Mutations in a nanobody designed against Cytophaga MoaD

The target was the molybdopterin synthase subunit MoaD from Cytophaga.

Target sequence: MKVHVFAALKDVMPAALELNATDIRTIRELKETLLLTYPDAVTLLNACRFSSEKEILPLEKEITDYENIFVIPPSSGG

Starting nanobody, numbered sequentially along the chain: QVQLVESGGGLVQAGDSLRLSCAASGRTDNILTVAWFRQAPGKEREFVAAISRNRGSTYYADSVRGRFTISKDNAKNTVNLRMNSLKSEDTAIYYCAALLTPSGSDTTVRLSPLYWGQGTQVTVSS

Structure prediction before any mutation:
């Protein structure tokens, strides 16, 4: 499974990351792992949403069935 | 593999201080970052503070900045969280977590899962 980040997140972390889905089960666990892996991004990551190709994913969502997860920072405008 | 054991939790009054310790054992030479998270009843687990081995850089959630201090003792393989000016909203189970040095491929960066302790309860009464 791959994790893709957008916009300002690319300035503080790699644009694409690989994930072993069996070791990280939920969006919350993914977020926690990213926070420790890229602690300079803490403020942005805490404000990000997580998405599949189809929908925004809540933190409790299990991720084992997704090939791609997208990390979307908040909109900068209005 | 790494094992983490938290200690130092307890019941205190608002305004008091506590110090939590996270003792690491096993293959600790690969630990890159140690962090504290906390989870209050009915709430999501949240980041509290982290310390990086490479530069000793520290990171804090806004809610604890200026009140909590994370530090490491390399001789004892422990990471400590000193918590001052405690508030009732700091009541939670506090967890230690460790990130080990990633083994990445040459084409993409790999995420490694975190290793977690069992948690220690901190209760702040008013």

All structures and binding changes were computational predictions rather than measurements.

L111M altered a CDR3 leucine that contacted target Leu17, Leu19, Thr33, Leu34 and Thr37 and shared a backbone hydrogen bond with Glu18. The mutation appeared to help predicted binding and entered the baseline. Met111 lay against target Leu19, Thr33 and Thr37, while binder Thr33 and Val109 gained hydrogen bonds to the target backbone. Flexible methionine may have settled more easily into this largely nonpolar patch.

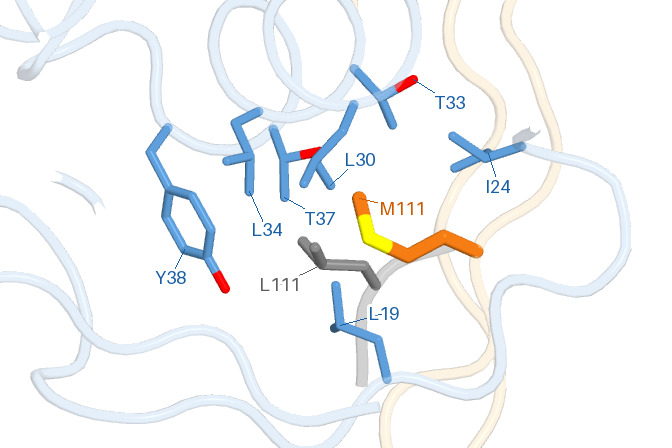
L111M near target Leu19, Thr33 and Thr37, with the old side chain gray, the new one orange and target residues blue. Throughout, dashed lines are the polar contacts of just the one model drawn; the text follows the consensus of the predictions, so the two can differ.

P102L replaced a CDR3 proline that grazed target Thr37. With this mutation, binding was expected to fall far below the baseline. The mutant could not be placed reliably on the target; the rigid proline may have helped shape the loop.

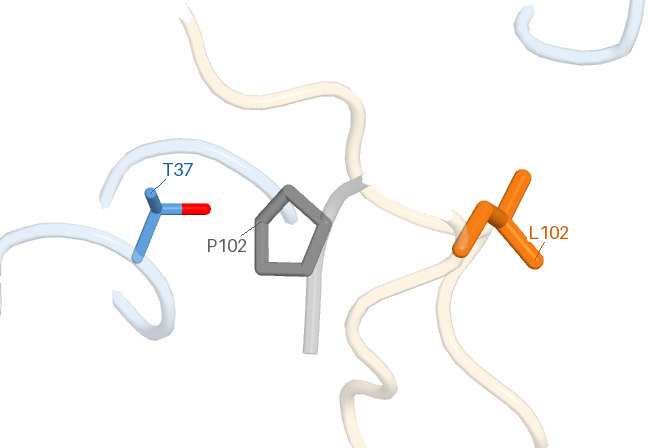
P102L beside target Thr37, superimposed on the baseline pose.

A98D changed a CDR3 alanine in marginal contact with target Leu36. The mutant's predicted affinity sank far below the baseline. No dependable complex emerged, possibly because a carboxylate was costly to bury near leucine.

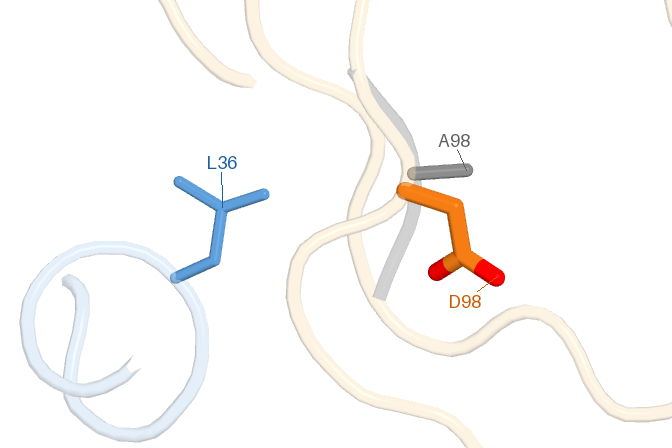
A98D beside target Leu36, superimposed on the baseline pose.

T33I+P113N+L114A spanned CDR1 and CDR3. Binder Thr33 had hydrogen-bonded to the backbone of target Leu36, Pro113 had touched target Asp23, and Leu114 had covered target Glu32, Thr33 and Leu36. After these mutations, computed affinity was much lower than the baseline's. The binding geometry was uncertain, and no single mutation could be blamed.

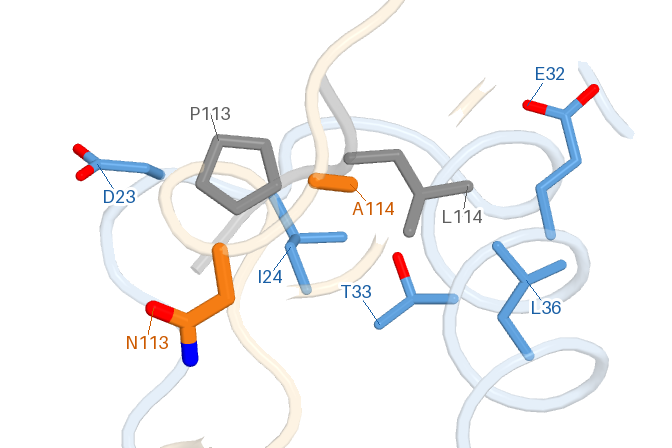
L114A and P113N near target Asp23, Glu32 and Leu36, superimposed on the baseline pose.

T107V+L114V replaced the same leucine, which sat on a target helix, and CDR3 Thr107, which brushed target Glu18. Modelled affinity stood below that of the baseline. Val107 made no persistent contact, and Val114 reached target Thr33 and Leu36 but not Glu32. Reduced coverage of the helix may have contributed.

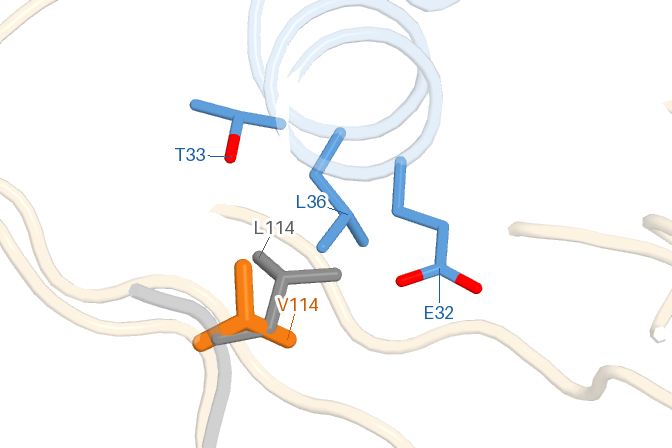
L114V with target Glu32, Thr33 and Leu36.

L99T+L114P changed two CDR3 leucines, the former against target Leu36 and Thr37, the latter against Glu32, Thr33 and Leu36. According to the prediction, this mutant bound better than the baseline, which it replaced. Thr99 retained only target Leu36, while Pro114 preserved its predecessor's contacts. Binder Leu32 gained contact with target Thr37, and binder Arg55 formed a salt bridge with target Asp40. Proline may have stiffened the loop without sacrificing packing, although neither mutation was tested alone.

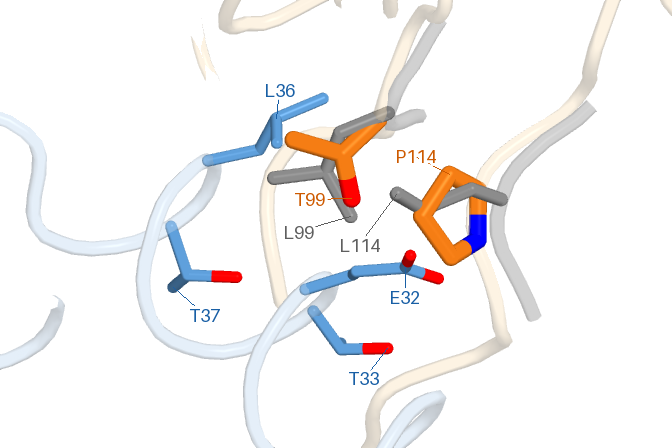
L114P and L99T with target Glu32, Thr33, Leu36 and Thr37.

R55K+Y59F+P113E altered that CDR2 arginine, CDR2 Tyr59, which touched target Pro39 and Val42 and hydrogen-bonded to Asp40, and binder Pro113, beside target Asp23 and Ile24. The combination seemed neutral for predicted binding and was not retained. Lys55 and Phe59 lost the polar bonds to target Asp40. Glu113 hydrogen-bonded to the backbone of target Asp23 but approached its negative charge, so gains and losses may have cancelled.

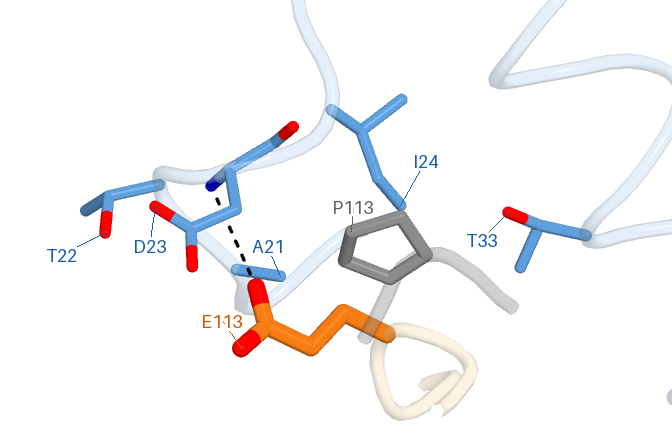
P113E with target Ala21, Asp23 and Ile24.

V109S replaced a CDR3 valine whose backbone paired with those of target Glu18 and Asn20. Binding was expected to decrease relative to the baseline. Ser109 only skimmed the target, and binder Thr107 also lost its backbone bond to target Glu18. Valine favors extended conformations and may have held the loop along this target strand.

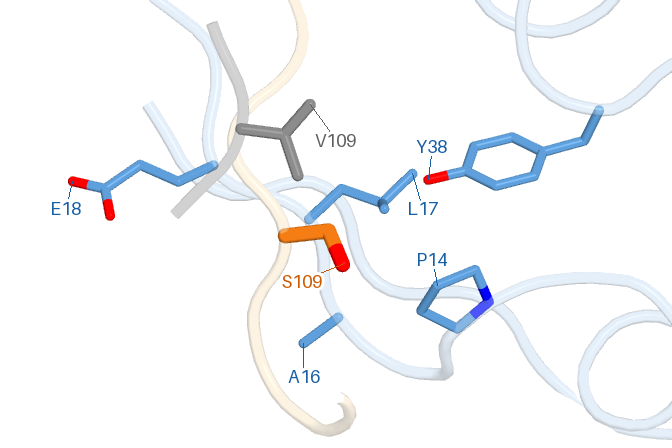
V109S with target Ala16, Leu17, Glu18 and Tyr38.

L32A shortened the CDR1 leucine resting on target Thr37. The mutant's computed affinity dropped far below the baseline. Ala32 made no lasting contact, and the salt bridge from binder Arg55 disappeared, suggesting that leucine both supplied packing and supported neighboring loops.

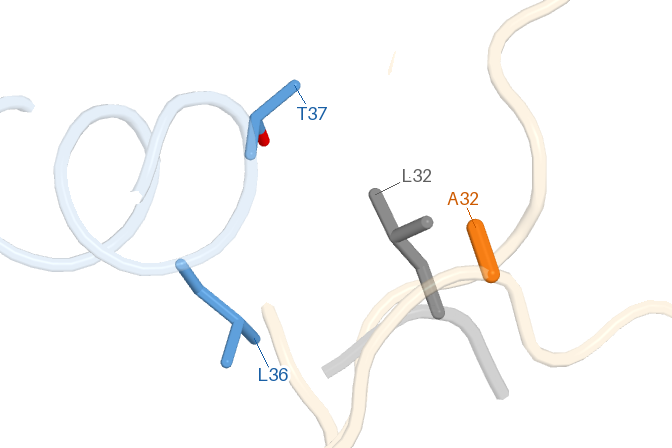
L32A with target Leu36 and Thr37.

T33R+Y59F changed the binder threonine bonded to the backbone of target Leu36 and the tyrosine bonded to target Asp40. After these mutations, predicted affinity was lower than the baseline's. Arg33 bonded to the backbones of target Leu36 and Thr37 but shifted its packing from Leu36 to Pro39, while Phe59 lacked the hydrogen-bonding hydroxyl. Because Y59F had appeared in a neutral combination, the bulky arginine was the likelier, though unproven, cause.

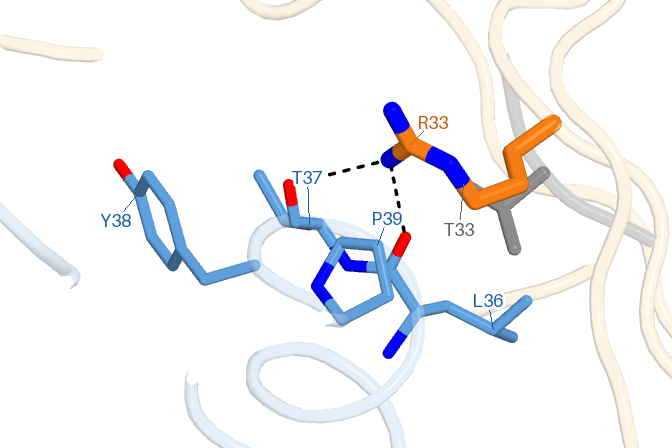
T33R with target Leu36, Thr37 and Pro39.

A97D+T99I+V109K altered three CDR3 residues: Ala97 at the edge of target Leu36, Thr99 against it, and Val109 along the target strand. Modelled affinity stood far below that of the baseline. No reliable binding mode was found. Charge near target Leu36 may have been unfavorable, as proposed for A98D, but the effects were inseparable.

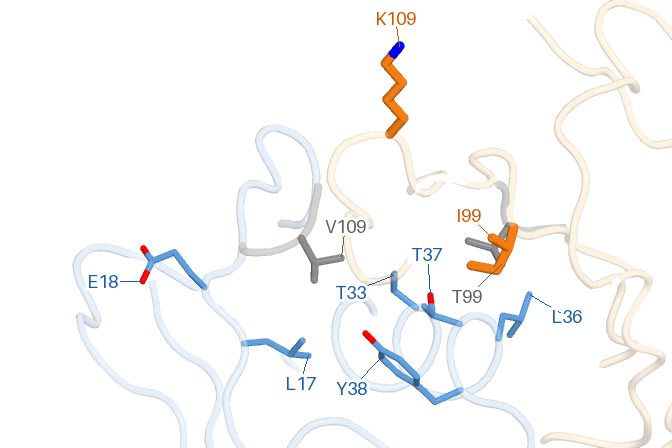
V109K and T99I near target Glu18, Leu36 and Thr37, superimposed on the baseline pose.

Y59L+M111V+P113N replaced binder Tyr59, on target Pro39, Asp40 and Val42; binder Met111, on target Leu19, Thr33, Leu34, Thr37 and Tyr38; and binder Pro113, on target Asp23 and Ile24. The prediction had this mutant binding far worse than the baseline. Asn113 kept its neighbors, but Leu59 retained only target Val42. Val111 lost target Thr33, Leu34 and Tyr38 while gaining Leu17 and a backbone bond to Glu18. The shorter side chains at 59 and 111 plausibly filled their sites less well.

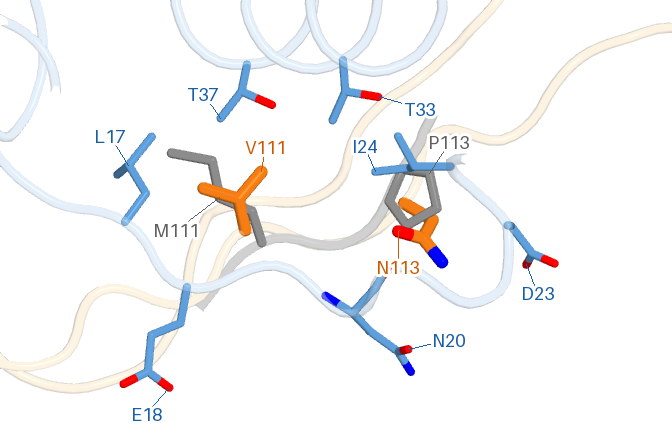
M111V and P113N near target Leu17, Asp23 and Thr37, with the baseline superimposed on the mutant pose.

V34M+G104R+S112N changed CDR1 Val34 and CDR3 Gly104, neither in regular contact with the target, and CDR3 Ser112, which lightly touched target Ile24 and Thr33. The combination appeared to help predicted binding greatly and became the baseline. Met34 and Arg104 stayed off the interface, and Asn112 only grazed target Leu19 and Thr33. Binder Glu44, Ala97 and Val109 gained packing against target Arg28, Leu36 and Pro14, respectively, while other contacts, including the salt bridge from binder Arg55, vanished. These exchanges did not explain so large a gain.

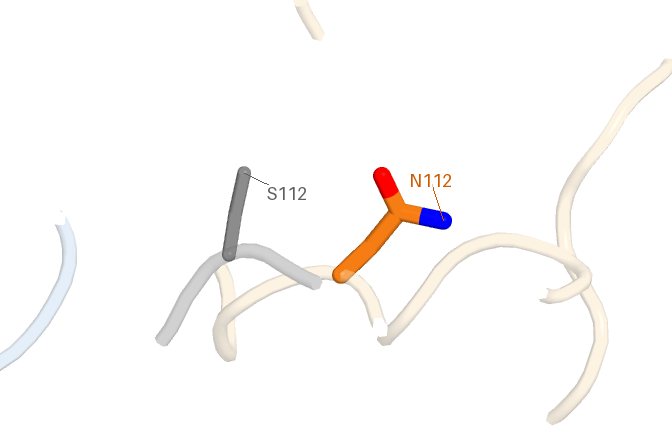
S112N, with no target residue near enough to be drawn.

T108I replaced a CDR3 threonine lying against target Glu18. Binding was expected to decrease sharply from the baseline. Ile108 made only glancing contacts, and the nanobody shifted, losing packing from its Leu32, Thr33 and Phe37 to the target helix. A larger nonpolar group may have been poorly suited to the charged glutamate.

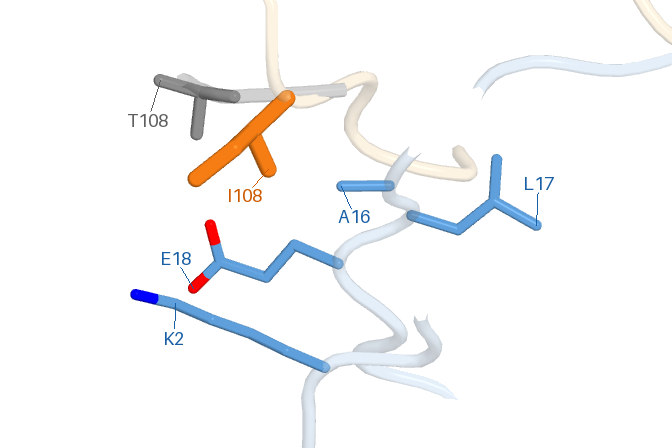
T108I near target Lys2, Ala16 and Glu18, with the baseline superimposed on the mutant pose.

T33V+Y59H+V109K changed binder Thr33, on target Leu36; binder Tyr59, on target Pro39 and Asp40; and binder Val109, on target Pro14, Leu17 and Glu18. The mutant's predicted affinity fell far below the baseline. His59 kept both partners, but Val33 lost its hydrogen bond and packing with target Leu36, and Lys109 lost target Leu17. Either loss could have contributed.

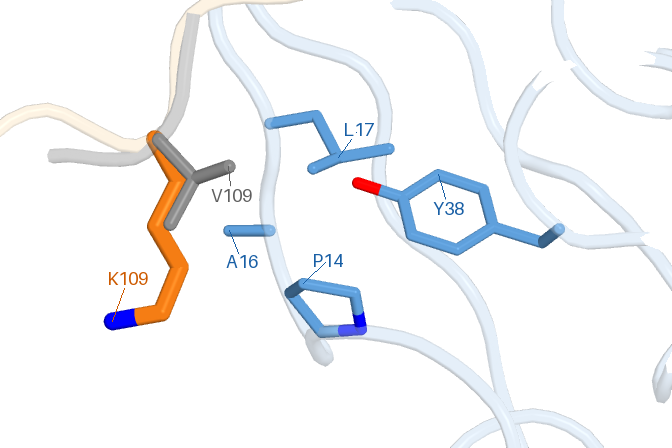
V109K with target Pro14, Ala16, Leu17 and Tyr38.

R110S replaced a CDR3 arginine that formed a salt bridge with target Glu18 and a hydrogen bond with Asn20. After this mutation, computed affinity was much lower than the baseline's. Ser110 scarcely reached target Asn20, suggesting that arginine's length and charge had secured the loop to the strand.

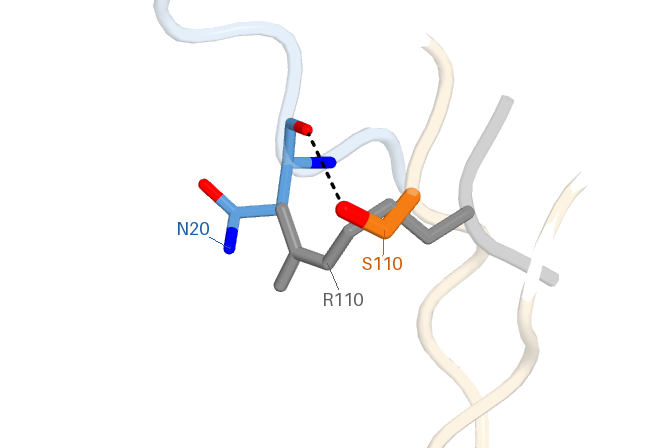
R110S beside target Asn20, with the baseline superimposed on the mutant pose.

The best design carried V34M+L99T+G104R+L111M+S112N+L114P and was predicted to bind far better than the starting nanobody, with a confidently modelled interface.

Final sequence: QVQLVESGGGLVQAGDSLRLSCAASGRTDNILTMAWFRQAPGKEREFVAAISRNRGSTYYADSVRGRFTISKDNAKNTVNLRMNSLKSEDTAIYYCAATLTPSRSDTTVRMNPPYWGQGTQVTVSS

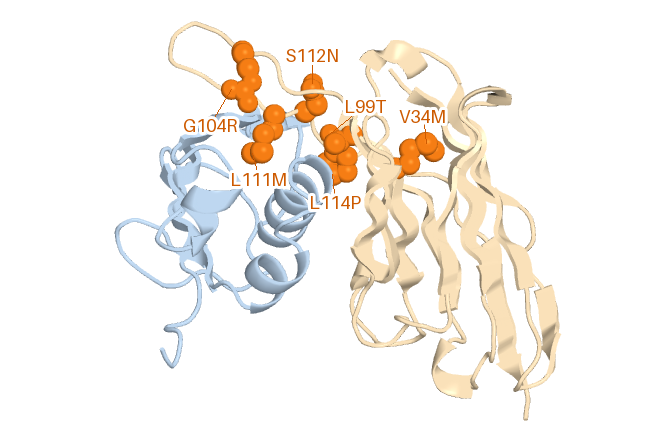
The final complex, with the target pale blue, the nanobody pale orange and mutated side chains as orange spheres.

Overall, the predictions favored a binder that engaged both the target helix around Leu36 and the strand around Glu18. Against the helix, they favored a sizeable nonpolar residue at binder position 32, a small hydrogen-bond donor at 33, and Thr99 together with Pro114. Along the strand, they favored binder Thr108, nonpolar Val109 and positively charged Arg110, with flexible Met111 spanning strand and helix. Binder Met34, Arg104 and Asn112 were supported only as a group.

Binder Tyr59 covered target Pro39 and Asp40. Framework Phe37, Phe47 and Trp116 added aromatic packing, and framework Glu44 and Arg45 paired with target Arg28 and Glu32, although these framework positions were never varied. The predictions disfavored aspartate near target Leu36, leucine in place of binder Pro102, isoleucine at binder position 108, and smaller side chains at binder positions 32, 109 and 110.